# Mutating a helical minibinder against a Bacillota cupin protein

The target was a cupin type-2 domain-containing protein from Bacillota: MAFIEPNPIQATNKADGNGTITIVKLLTPAELDGKCDMYAKVIIPPLCSIGVHEHHGNTETYHILSGTALYNDNGQEVTIGAGTTTFCPDGEKHGIANPSKTEDLVFMALIIKK

The starting binder was a 71-residue miniprotein: SEEERELKRIIRALEGTLNNSERLVRRYLDYMTVEELEKLLGAEISPKLREIAEQVLAEQERREAAARRHQ

The site combined strands bearing Leu47, Leu70, Glu77, Thr79 and Ala97 with loops bearing Asp16 to Asn18, Pro46, Pro99 and Lys101. The binder's first helix lay against target Leu47 and the Asn18 loop, its second covered the nonpolar patch around Leu70, Ala97 and Pro99, and its third reached Lys101. All structures and effects on binding described here were computed, and none has been tested experimentally.

## 1. Phenylalanine in place of Arg27

In the binder's second helix, Arg27 rested against target Leu70, formed a salt bridge with Glu77 and hydrogen-bonded to Thr79. With phenylalanine there, predicted binding was reduced relative to the starting design. No reliable pose emerged, but a phenyl ring could have supplied neither polar interaction.

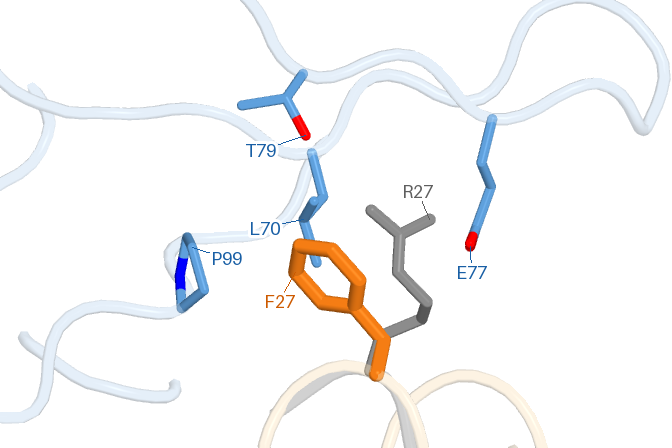
Phenylalanine (orange) in place of binder Arg27 (gray), overlaid on the earlier pose, with target Leu70, Glu77, Thr79 and Pro99 in blue. The close-ups each come from a single predicted structure, whose polar contacts are dashed; the discussion ignores those that don't recur across predictions.

## 2. Tyrosine in place of Arg27

Tyrosine offered a ring with a hydroxyl where arginine had met target Leu70, Glu77 and Thr79. The mutation was computed to be unfavorable, and the binder's placement was uncertain. A neutral hydroxyl was probably a poor substitute for a positive charge.

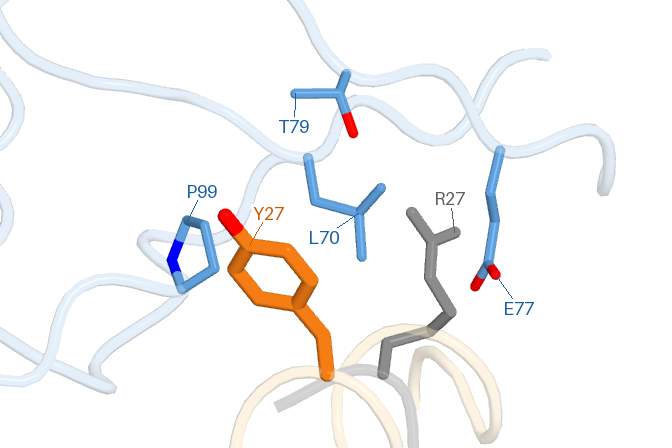
Tyrosine in place of binder Arg27, with target Leu70, Glu77, Thr79 and Pro99.

## 3. Alanine in place of Arg27

This design cut the same arginine back to a methyl group, removing its reach toward target Glu77 and Thr79. Predicted binding fell, again without a dependable pose. Since a small residue also did poorly, ring bulk alone seemed unlikely to explain the earlier losses.

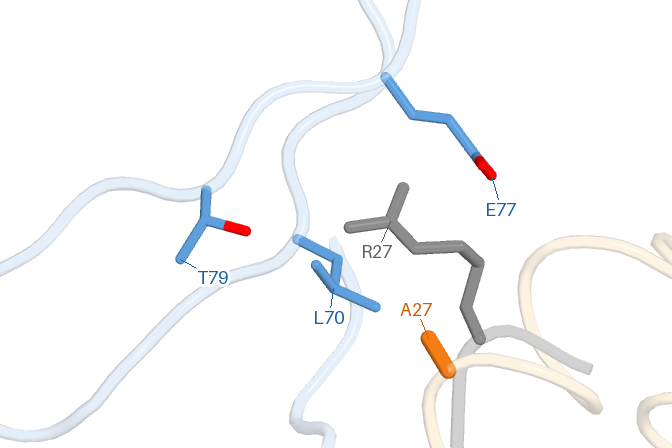
Alanine in place of binder Arg27, with target Leu70, Glu77 and Thr79.

## 4. Phenylalanine in place of Tyr31

A turn farther along the second helix, binder Tyr31 lay against target Leu70 and Pro99 and hydrogen-bonded to Thr79. Removing its hydroxyl was computed to be favorable, and this design became the incumbent. Phe31 kept both nonpolar contacts, suggesting that the hydrogen bond had not repaid the cost of stripping water from the hydroxyl.

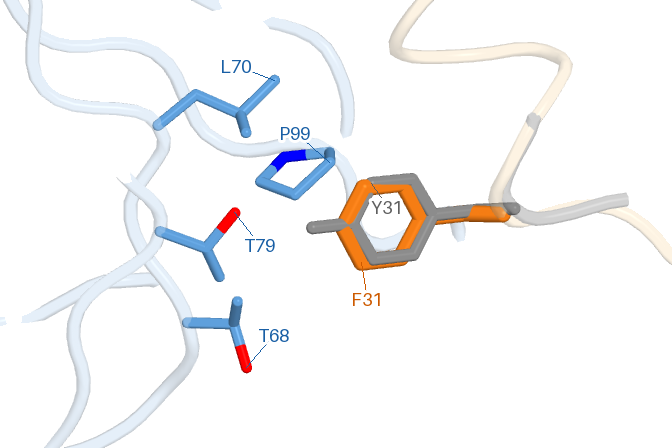
Phenylalanine in place of binder Tyr31, with target Thr68, Leu70, Thr79 and Pro99.

## 5. Lysine in place of Tyr28

Binder Tyr28, also in the second helix, fitted among target Leu47, Leu70, Ala97 and Pro99. Introducing lysine into the Phe31 incumbent sharply reduced predicted binding. The complex could not be modeled with confidence; the likely problem was exchanging a broad ring for a charge in hydrophobic surroundings.

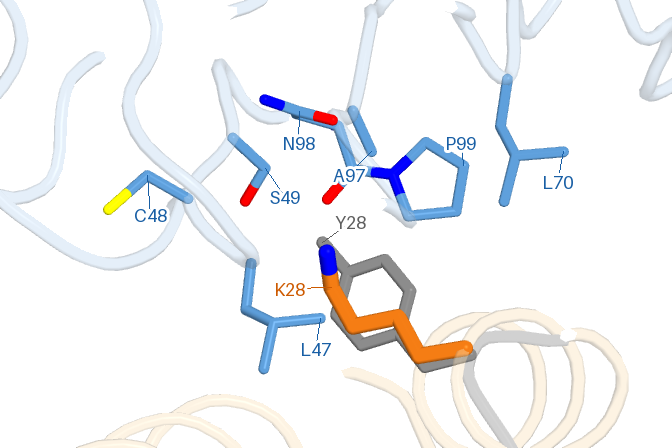
Lysine in place of binder Tyr28, overlaid on the earlier pose, with target residues including Leu47, Leu70, Ala97 and Pro99.

## 6. Valine in place of Tyr28

Valine presented a small, branched hydrocarbon to the same patch that Tyr28 covered. It was computed to be strongly unfavorable and gave no trustworthy pose. Hydrophobicity alone was apparently insufficient: the position probably needed the ring's reach, and valine also suits helices poorly.

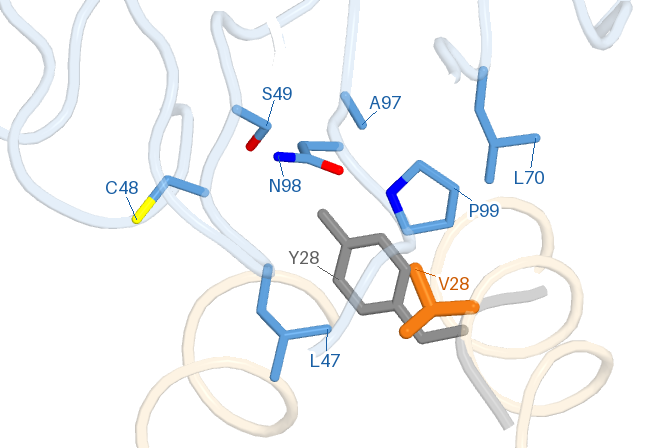
Valine in place of binder Tyr28, with target residues including Leu47, Leu70, Ala97 and Pro99.

## 7. Valine in place of Arg9

In the incumbent, Arg9 of the first helix donated a hydrogen bond to the backbone of target Lys101. Predicted binding was greatly reduced with valine, and the binding mode was unresolved. Losing that bond and placing a beta-branched residue in the helix may both have contributed.

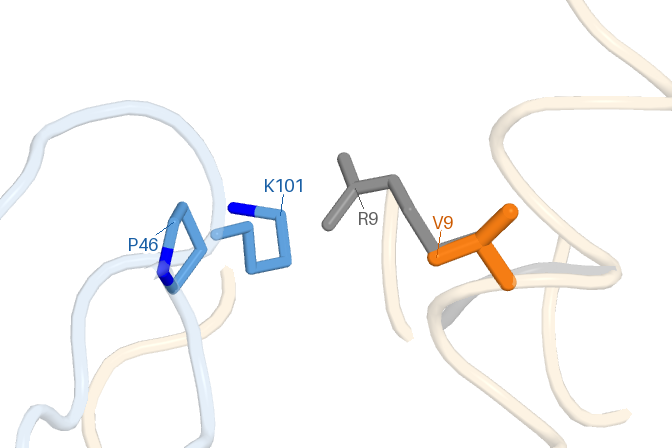
Valine in place of binder Arg9, overlaid on the earlier pose, with target Pro46 and Lys101.

## 8. Histidine in place of Gly16

Gly16, in the binder's first helix, only grazed target Asn18. Histidine here was computed to be unfavorable, even though it lay against Asn18 and hydrogen-bonded to it. These added contacts did not explain the loss.

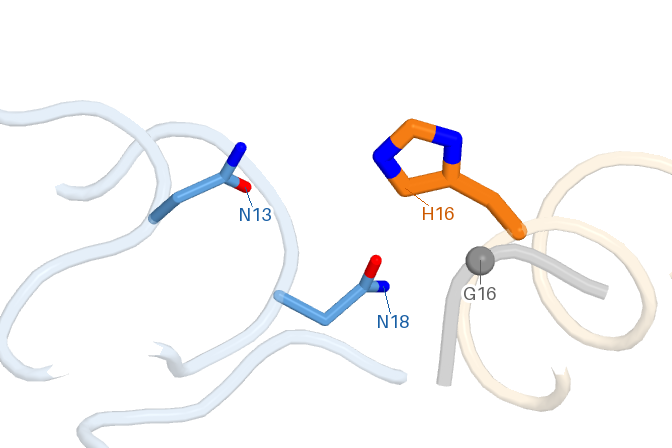
Histidine in place of binder Gly16, with the target's Asn13 and Asn18.

## 9. Methionine in place of Arg27

The incumbent's Arg27 still touched target Leu70 and paired with Glu77. Methionine, long and flexible but uncharged, reduced predicted binding. It contacted both target residues without forming a salt bridge, which pointed to charge as an important part of arginine's contribution.

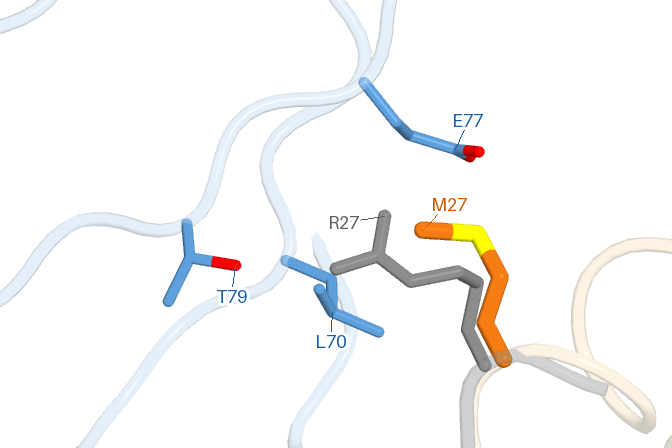
Methionine in place of binder Arg27, with target Leu70, Glu77 and Thr79.

## 10. Aspartate in place of Asn20

Binder Asn20, in the first helix, made only light contact with target Asp16 and Gly17 in the incumbent. Although similar in shape, aspartate caused a large drop in predicted binding. There was no reliable pose to inspect, but repulsion from Asp16 was a plausible cause.

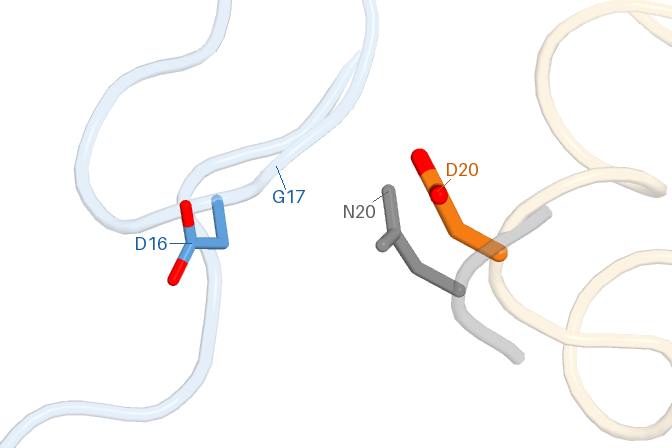
Aspartate in place of binder Asn20, with target Asp16 and Gly17.

## 11. Alanine in place of Val25

Val25, in the binder's second helix, had no consistent contact with the target. Shortening it to alanine was computed to be highly unfavorable and left the docking uncertain. Interface contacts offered no explanation; the valine may have supported the binder's own helical packing.

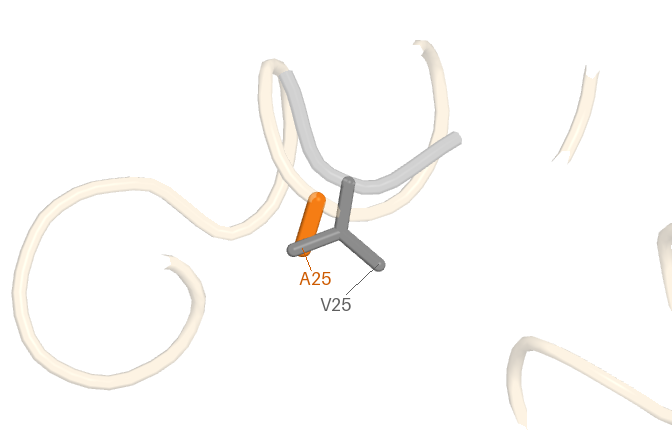
Alanine in place of binder Val25, with no target residue near enough to be drawn.

## 12. Phenylalanine in place of Met32

Binder Met32, in the loop after the second helix, leaned against target Lys101. Phenylalanine improved predicted binding and joined Phe31 in the new incumbent. The ring retained the Lys101 contact, while binder Tyr28 gained a hydrogen bond to the backbone of target Cys48. A more rigid side chain may have fitted better along the lysine's hydrocarbon stem.

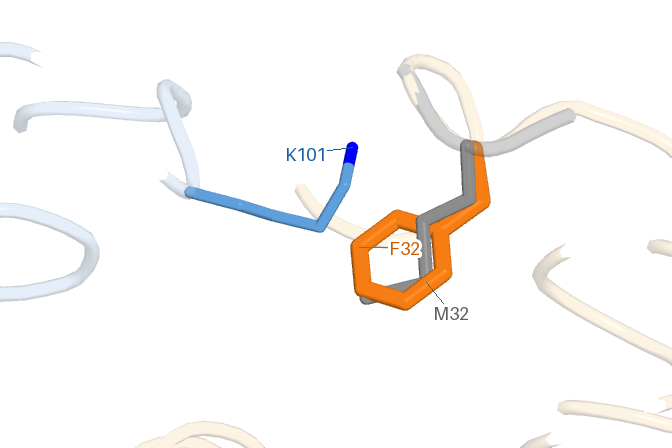
Phenylalanine in place of binder Met32, with target Lys101.

## 13. Leucine in place of Phe31

Binder Phe31 spanned target Leu70 and Pro99. With leucine, predicted binding was essentially unchanged, so the incumbent stayed. Leu31 touched only Pro99, and binder Tyr28 lost its bond to target Cys48. Apparently neither that bond nor an aromatic ring at position 31 was essential.

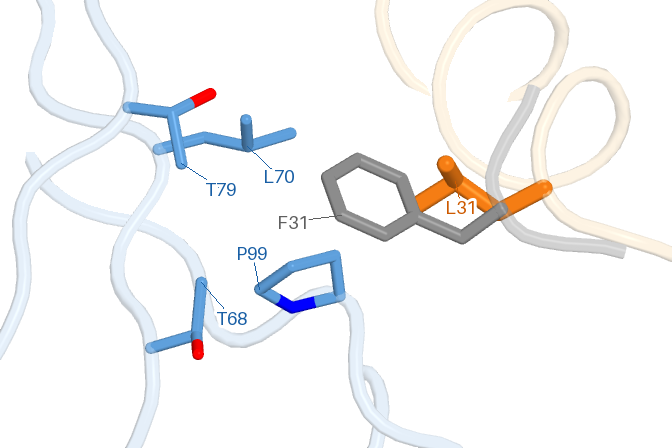
Leucine in place of binder Phe31, with target Thr68, Leu70, Thr79 and Pro99.

## 14. Glutamate in place of Arg27

This mutation reversed the charge of binder Arg27, which lay across target Leu70 and its salt-bridge partner Glu77. The reversal was computed to be unfavorable. Glu27 brought a negative charge close to Glu77, presumably turning attraction into repulsion, and the bond from binder Tyr28 to target Cys48 disappeared.

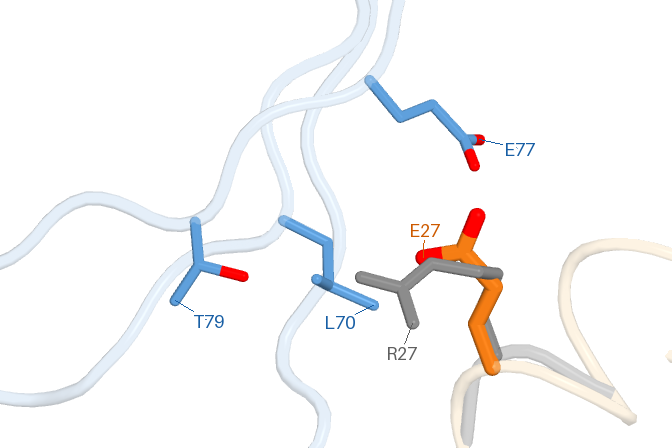
Glutamate in place of binder Arg27, with target Leu70, Glu77 and Thr79.

## 15. Asparagine in place of Ala13

Ala13, in the binder's first helix, touched target Leu47 and hydrogen-bonded through its backbone to Asn18. Predicted binding improved with asparagine, which was carried forward. Binder Asn13 kept the Leu47 contact and hydrogen-bonded to both Asn18 and the backbone of target Pro46. Elsewhere, binder Arg27 regained its bond to target Thr79, while binder Thr17 and Tyr28 lost theirs to target Asn18 and Cys48, respectively. Bridging two target loops may have outweighed those losses.

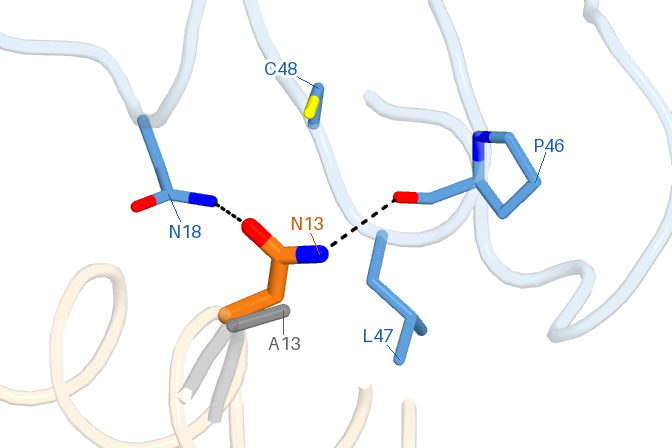
Asparagine in place of binder Ala13, with target Asn18, Pro46, Leu47 and Cys48.

## 16. Threonine in place of Gly16

In the Asn13 incumbent, binder Gly16 still just brushed target Asn18. Threonine reduced predicted binding. It formed a hydrogen bond to Asn18, but binder Tyr28 lost contact with target Asn98. Like histidine, it may have disturbed the close approach that glycine allowed.

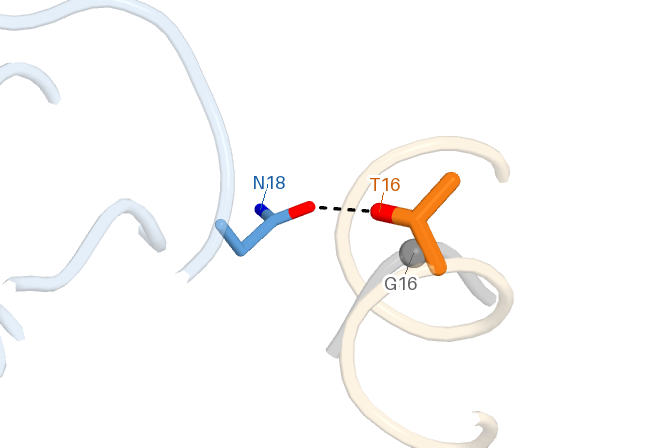
Threonine in place of binder Gly16, with target Asn18.

## What the predictions favored

The best design carried Asn13, Phe31 and Phe32, and its predicted binding was much improved over the start, with a confidently modeled interface: SEEERELKRIIRNLEGTLNNSERLVRRYLDFFTVEELEKLLGAEISPKLREIAEQVLAEQERREAAARRHQ

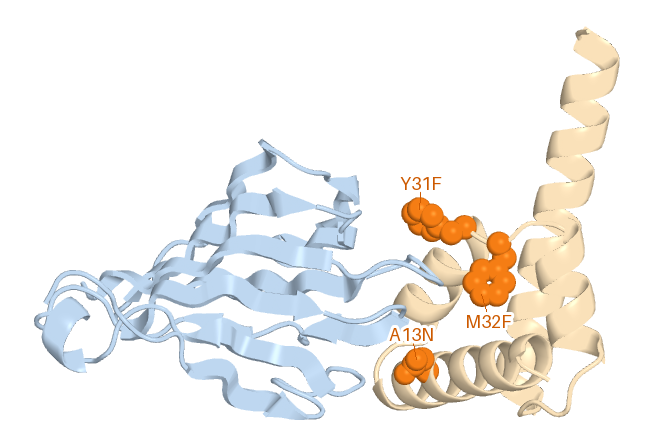
The final complex, with the target pale blue, the binder pale orange and the side chains of binder Asn13, Phe31 and Phe32 as orange spheres.

The predictions favored a nonpolar center built around a large aromatic, binder Tyr28, on target Leu47, Leu70, Ala97 and Pro99. Beside it, position 31 suited phenylalanine or leucine, and position 32 suited phenylalanine against target Lys101. Around that center they favored specific polar partners: binder Arg27 for target Glu77 and Thr79, Asn13 for Asn18 and the Pro46 backbone, and neutral Asn20 near Asp16. Binder Ile10, Leu14 and Leu24 added packing, and Arg23 and Glu36 added salt bridges, though none of these was varied.

The models disfavored acidic residues facing target Asp16 or Glu77, uncharged replacements for binder Arg27, lysine or valine at 28, and histidine or threonine in place of Gly16. They also favored keeping binder Arg9 and Val25, although neither was among the final interface's main contacts.